# A nanobody against an SRPBCC family protein

The nanobody covered a mixed surface on its target, a bacterial SRPBCC family protein. Helical residues and a loop tryptophan formed a hydrophobic patch, alongside a strand tyrosine and lysine-rich loops. All structures and binding effects described here were predicted by computation, and none was measured in a laboratory.

Target sequence: MERFIQSKIKLDQTVEQTWKLISTPGMLEQVHPFCKENKVVFWGEQHEKKDLLIYLNGLEYYREFTSWNAFKGYELKIGKEKGKKSRVVWEISARQEKSELKITVFPYESDKISKLIYFWAFQFYIRPLLKRYLNNVLKGIKWHLDKNEKVPRNQFGTHPWFS

Starting nanobody: QVQLVESGGGLVQAGGSLRLSCAASGRTSSNYTMGWFRQAPGKEREFVAAIILSGGSTYYADSVKGRFTISRDNAKNTVYLQMNSLKPEDTAVYYCAANLGSFLELFDENSRDYWGQGTQVTVSS

Modelled complex:
Amino acid sequence: MERFIQSKIKLDQTVEQTWKLISTPGMLEQVHPFCKENKVVFWGEQHEKKDLLIYLNGLEYYREFTSWNAFKGYELKIGKEKGKKSRVVWEISARQEKSELKITVFPYESDKISKLIYFWAFQFYIRPLLKRYLNNVLKGIKWHLDKNEKVPRNQFGTHPWFS
Amino acid sequence: QVQLVESGGGLVQAGGSLRLSCAASGRTSSNYTMGWFRQAPGKEREFVAAIILSGGSTYYADSVKGRFTISRDNAKNTVYLQMNSLKPEDTAVYYCAANLGSFLELFDENSRDYWGQGTQVTVSS
């Protein structure tokens, strides 16, 4: 069973409005509190999509999409260009006439240290920091949808990996 | 940008000790994490040890755990690798590396942003 971190947020907007936002190329610049720049590399049909996320501290991650389901969500792999990738799933659910957005991360698991050490690092270091990250991204999406404004940098606090 | 210079390598008998140093210069930041990799002749480069920027947590490959100690002096932008109880199998070129990133990239050689030139460690039996 893969280890994962998951967070969700209730949105006051419809599934269609939520999908329109998260499916727009470059939208991370508008919603992501740790994003400095979000550049499209290519944006083809279905999952034939790739972009670059440049974080506030200069870290560069590529997102390579692996599935694309209109109005339901998408799946992608994220990480440094030549590095190992983590799997990420974005899912929209209906809430009557509103929506809910869930993001799940399946982090890359290194085989370079013992499984016992990795388990404890995951439970006490990776999980809390990735949960905080996901919460901040989801809050940024809600902020933008509710206010129609760009999310200020670090709006919900800083992050040791990304700020 | 960032330059890394290793020192402290050499020839030592099995059971002996060496201390490697890696000095970082140029556009450095306390947010960079640093670590050590090594490459024996004819083998792939492998992870040895790393130290996380926040909290100072350290991690080691199983083959060196209990024998090697990584430490960092942030004021001097320098990382040290104390190598004790050296074995002939530890013979390799030791590389210092630095990067920005999450914990997930710490052990991945392909995620390193900067590499030093390497310093030779030779352990005779």

Numbering runs sequentially along each chain, without an antibody scheme. Most initial contacts came from CDR3, the binder's third antigen-binding loop. Each design was made from, and compared with, the best so far, called the incumbent.

## CDR3 and its surroundings

The first design combined Asn99→Leu, Leu100→Gln and Leu104→Arg, and its engagement with the target likely faded. Binder position 100 lost its backbone hydrogen bond to target Lys80, while position 104 left target Pro107 and Ile126 for Trp161. A charge may have suited that hydrophobic site poorly, but the whole nanobody shifted, and no single substitution could be blamed.

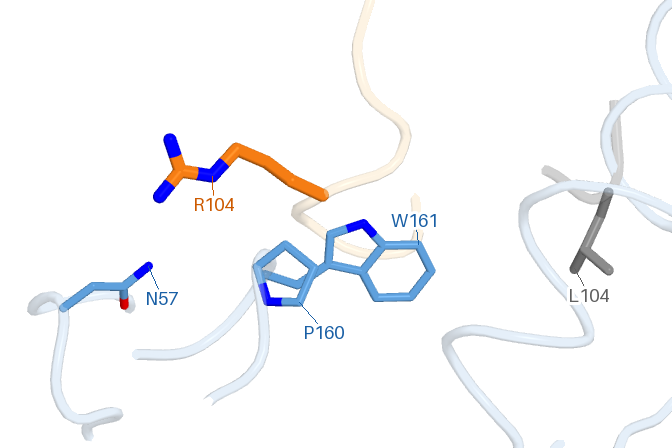
Leu104→Arg near target Asn57, Pro160 and Trp161, with the old binder laid onto the new pose, the old side chain gray, the new one orange and target residues blue. Only one of the repeated predictions is pictured each time, with dashes for its possible hydrogen bonds; the description keeps to bonds found in a majority of the models.

For Ser57→Arg, Asn110→Gln and Arg112→Tyr, the predicted verdict was improved binding. Arg57 lay against target Tyr125, where serine had made no lasting contact, and Gln110 settled against target Lys82, which asparagine had only grazed. Position 112 had no stable partner before or after. Longer reach plausibly helped, and all three substitutions were carried forward.

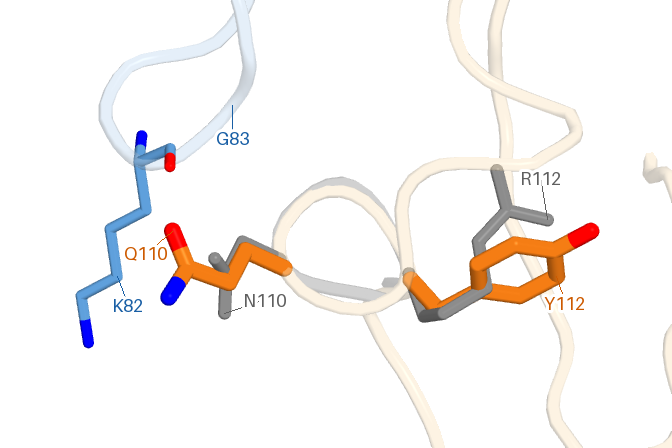
Asn110→Gln and Arg112→Tyr, with target Lys82 and Gly83.

Versus the incumbent, the Leu100→Tyr design was probably a far weaker binder. Leucine had rested on target Asn57 and Leu59 while its backbone hydrogen-bonded to Lys80. Tyrosine merely brushed these residues, suggesting that its bulky ring kept the loop from seating.

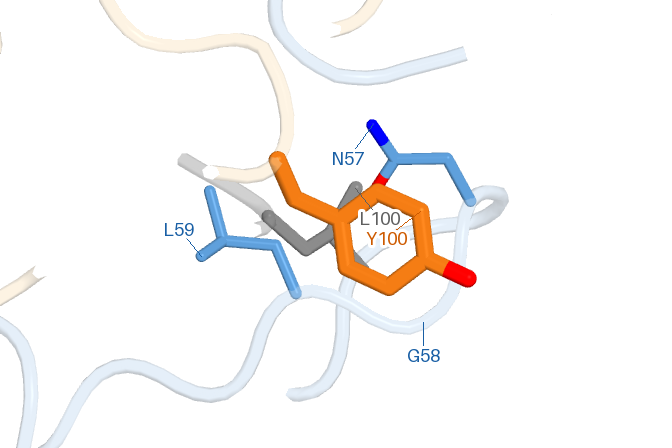
Leu100→Tyr beside target Asn57, Gly58 and Leu59.

Following Arg57→Ile, Asn99→Asp and Gln110→Leu, the nanobody was predicted to bind far more weakly. The replaced residues had contacted target Tyr125, Lys80 and Lys82, respectively. The new design could not be placed reliably on the target, so it offered no contacts to explain the loss.

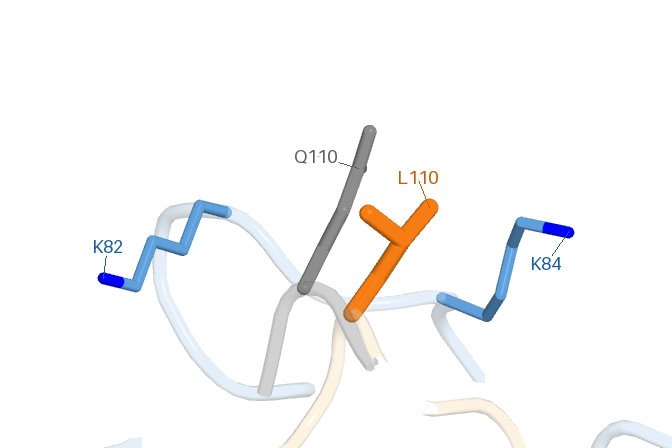
Gln110→Leu, with target Lys82 and Lys84.

With Asn99→Leu alone, engagement likely intensified. The incumbent's asparagine had hydrogen-bonded to target Lys80, whereas leucine only skimmed it, so the contacts did not explain the gain. Leu99 was kept. Its earlier appearance in a weaker design showed how companions can mask a useful substitution.

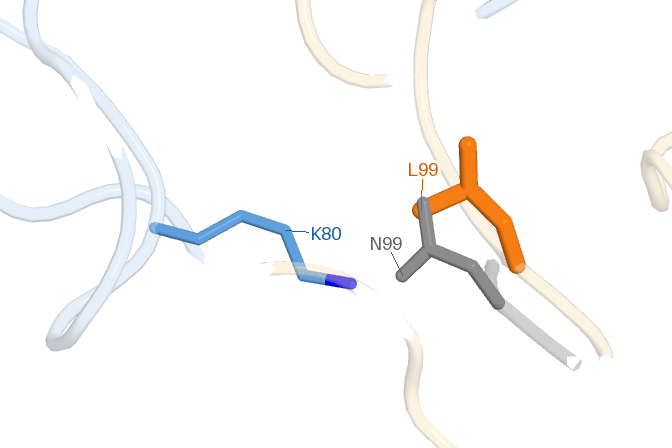
Asn99→Leu beside target Lys80.

## The helical patch

The computed verdict on Ser30→Arg with Leu104→Phe was improved binding. Phe104 preserved leucine's contacts with target Pro107 and Ile126 and also reached Leu130 and Trp161. Position 30 made no persistent contact in either form. Fuller hydrophobic packing was the likelier cause, although the substitutions were not separated. Both entered the incumbent.

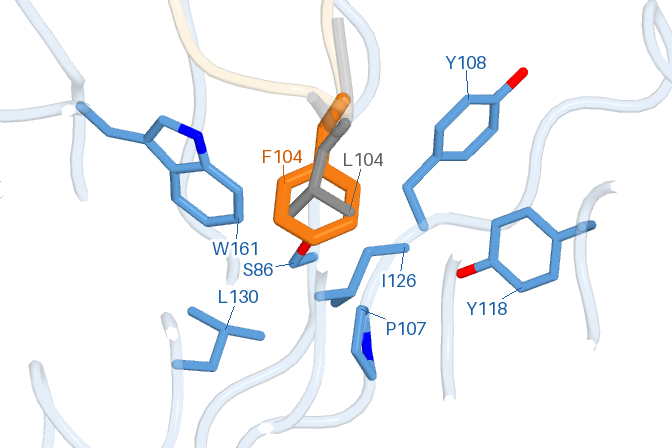
Leu104→Phe among target Pro107, Ile126, Leu130 and Trp161.

Against that incumbent, a design with Ile52→Leu, Ser54→Asn, Arg57→Lys and Tyr59→Lys, all in CDR2, was probably a much weaker binder. Leu52 still met target Tyr125, and Asn54 gained a firmer contact with Pro160. However, Lys57 hardly reached target Tyr125, and Lys59 lost tyrosine's packing against Ile117 and Ala121. Replacing an aromatic cover for these nonpolar residues with a charge may have contributed.

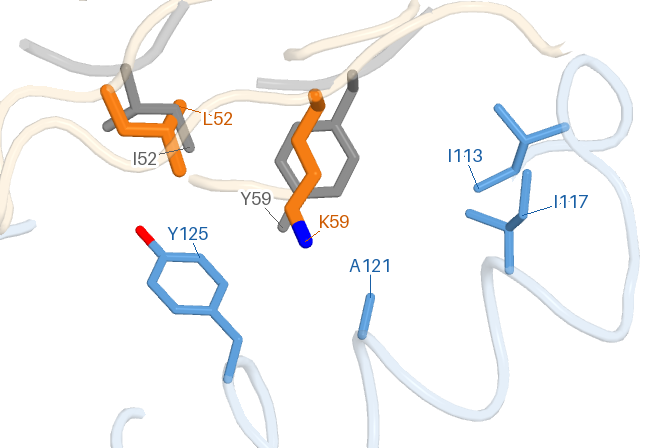
Tyr59→Lys and Ile52→Leu, with target Ile113, Ile117, Ala121 and Tyr125.

## Around target Tyr61 and Trp161

After Glu105→Asp, binding was expected to be far weaker. Glutamate had hydrogen-bonded to target Tyr61 and lain against both Tyr61 and Lys80. Aspartate carries the same charge on a shorter side chain, but no dependable pose emerged, so the cause of the loss remained uncertain.

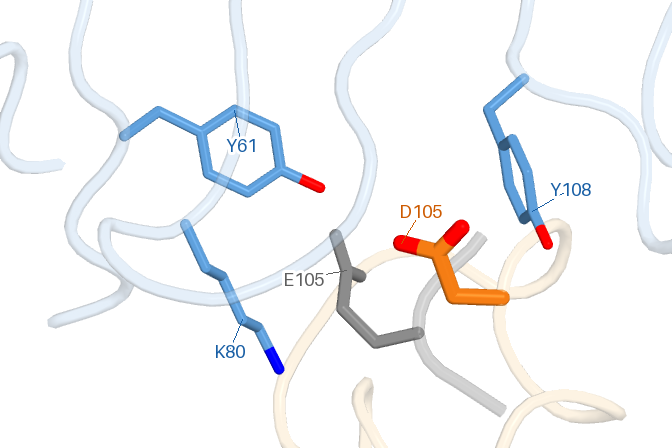
Glu105→Asp, with target Tyr61, Lys80 and Tyr108.

With Arg30→Asn, Leu100→Phe, Gly101→Met and Ser102→Trp, engagement likely faded sharply. The small Ser102 had hydrogen-bonded to target Tyr61. In a changed pose, Trp102 instead met target Ile78, Val105, Leu130 and Tyr133, while Phe100 and Met101 met Trp161. The bond from position 100 to target Lys80 was also lost. The added bulk probably did not fit the original arrangement, and new hydrophobic contacts did not compensate.

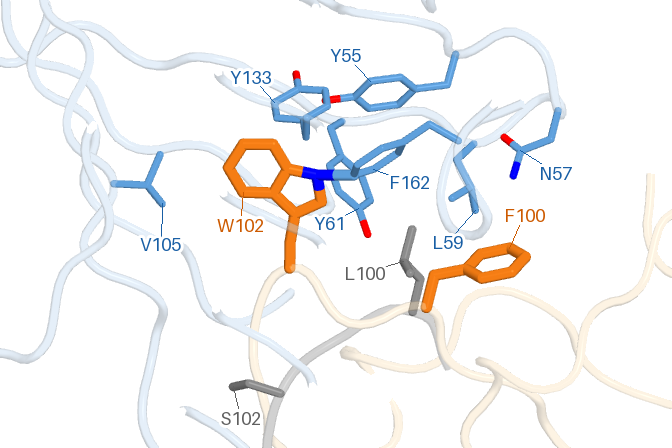
Ser102→Trp and Leu100→Phe near target Leu59, Tyr61, Val105 and Tyr133, with the old binder laid onto the new pose.

Compared with the incumbent, the design with Arg57→Thr and Phe103→Leu was probably far weaker. Phe103 had spanned target Tyr118, Ala121, Tyr125, Ile126 and Trp161, of which leucine retained only Trp161. Thr57 kept contact with target Tyr125 and added a hydrogen bond, which pointed to the missing ring as the likelier problem.

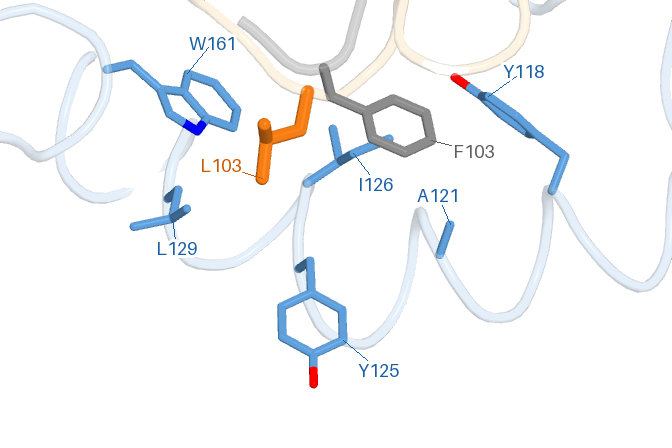
Phe103→Leu among target Tyr118, Ala121, Tyr125, Ile126 and Trp161.

For Phe104→Leu, Glu105→Asp and Ser111→Gly, the modelled verdict was worsened binding. Leu104 gave up target Leu130 and Trp161, and binder Phe103 lost target Tyr118. Gly111 kept the backbone bond to target Lys80, and Asp105 kept glutamate's contacts, so the shorter acid could reach target Tyr61 here. Reduced packing may have mattered in this combination.

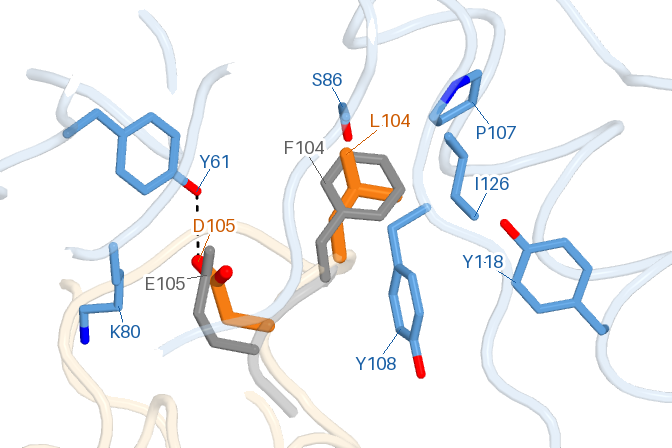
Phe104→Leu and Glu105→Asp, with target Tyr61, Lys80, Pro107 and Ile126.

Following Ser102→Thr and Phe103→Leu, the nanobody was predicted to bind more weakly. Threonine preserved the hydrogen bond to target Tyr61 and added contact with Phe162, but Leu103 held only target Tyr125 and Ile126. Again, leucine appeared unable to cover the surface that the ring had covered.

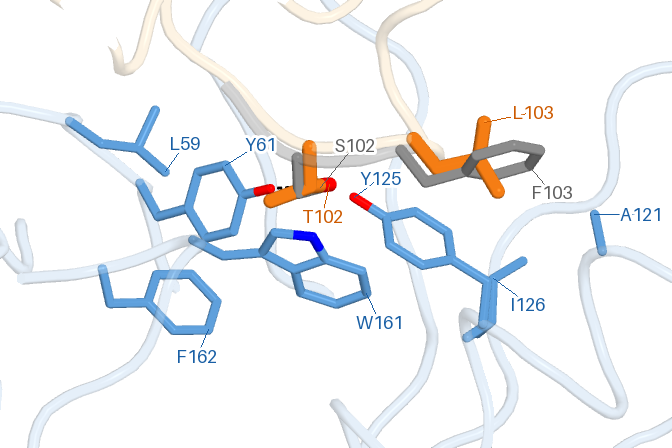
Phe103→Leu and Ser102→Thr, with target Tyr61, Tyr125, Ile126, Trp161 and Phe162.

## Around target Pro107 and Lys80

The Phe104→Ser design's engagement likely fell steeply. Serine made only glancing contact with target Pro107 and Ile126 and no longer reached Leu130 or Trp161. This isolated substitution suggested that a small polar side chain left the hydrophobic site underfilled.

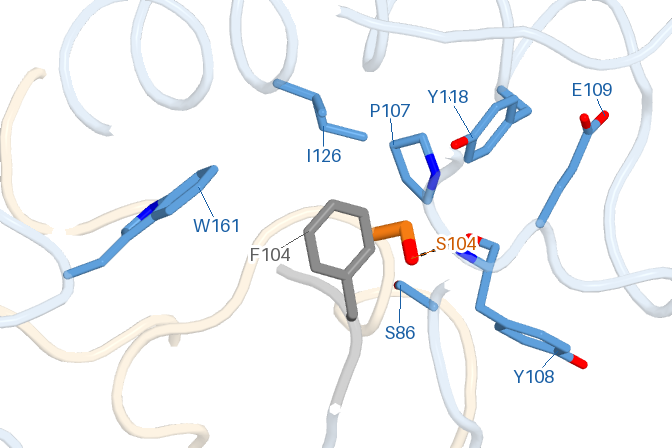
Phe104→Ser among target Pro107, Tyr108, Tyr118, Ile126 and Trp161.

The predicted verdict on Ser111→Gly was essentially steady binding. The hydrogen bond to target Lys80 came from the binder's backbone and survived, which probably made the side chain dispensable. The incumbent stayed, retaining Ser111.

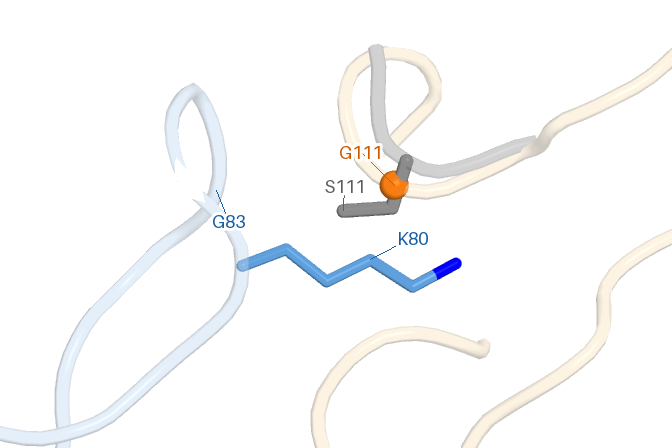
Ser111→Gly beside target Lys80 and Gly83.

Versus the incumbent, a design with Thr33→Ser, Leu100→Asn, Phe104→Leu and Glu105→Asp was probably the stronger binder. Asn100 kept contact with target Leu59 and the backbone bond to Lys80, while leaving Asn57 and Gly58. Leu104 again covered less than phenylalanine, Asp105 still bonded to target Tyr61, and position 33 had no stable partner. Elsewhere, binder Phe47 and Tyr59 gained packing against target Lys112 and Ile113, respectively, and binder Asp62 bonded to the backbone of target Ser114.

Because Leu104 and Asp105 had appeared together in a weaker design, Ser33 or Asn100 may have helped the nanobody settle differently, though neither was tested alone. All four substitutions were kept.

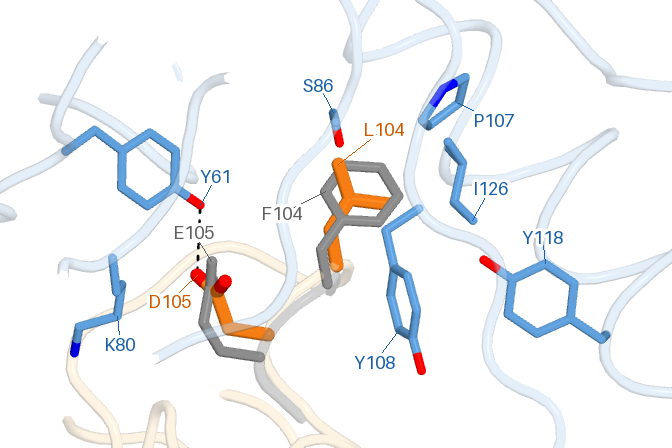
Phe104→Leu and Glu105→Asp near target Tyr61, Lys80, Pro107 and Ile126.

## The whole interface

That design was the best overall, with a confidently modelled interface and far better predicted binding than the start. It carried Ser30→Arg, Thr33→Ser, Ser57→Arg, Asn99→Leu, Leu100→Asn, Glu105→Asp, Asn110→Gln and Arg112→Tyr.

Final nanobody: QVQLVESGGGLVQAGGSLRLSCAASGRTSRNYSMGWFRQAPGKEREFVAAIILSGGRTYYADSVKGRFTISRDNAKNTVYLQMNSLKPEDTAVYYCAALNGSFLDLFDEQSYDYWGQGTQVTVSS

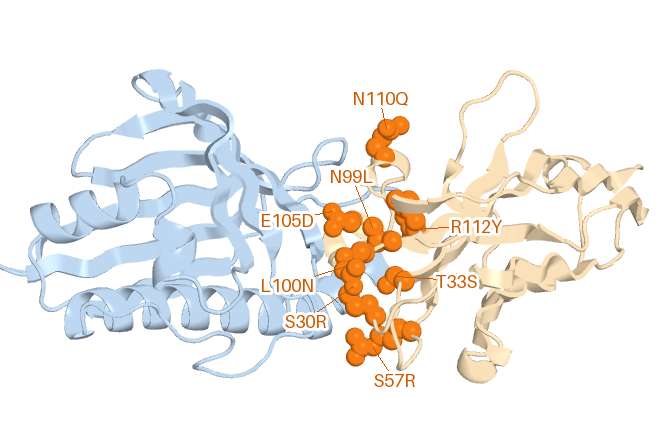
The final complex, with the target pale blue, the binder pale orange and side chains that differ from the start shown as orange spheres.

The predictions favored a hydrophobic centre in the binder's CDR3: phenylalanine at 103 against target Ala121, Tyr125, Ile126 and Trp161, and leucine or phenylalanine at 104, depending on the other substitutions. Binder Ile52, Tyr59 and Phe107 extended this packing across the helical patch and its adjoining loop.

Around that centre, they favored a small hydroxyl side chain at binder position 102 and an acid at 105, both bonding to target Tyr61, although aspartate was favored only in one combination. Target Lys80 was held by the binder's backbone at 100 and 111 and by a salt bridge from Asp113. Leucine suited binder position 99, leucine or asparagine suited 100, and Arg57 and Gln110 were favored as part of a group.

The predictions argued against tyrosine at binder position 100 and serine at 104. Less directly, because other substitutions accompanied them, they also disfavored added bulk across 100 to 102, a charge at 104, and loss of the aromatic rings at 59 and 103.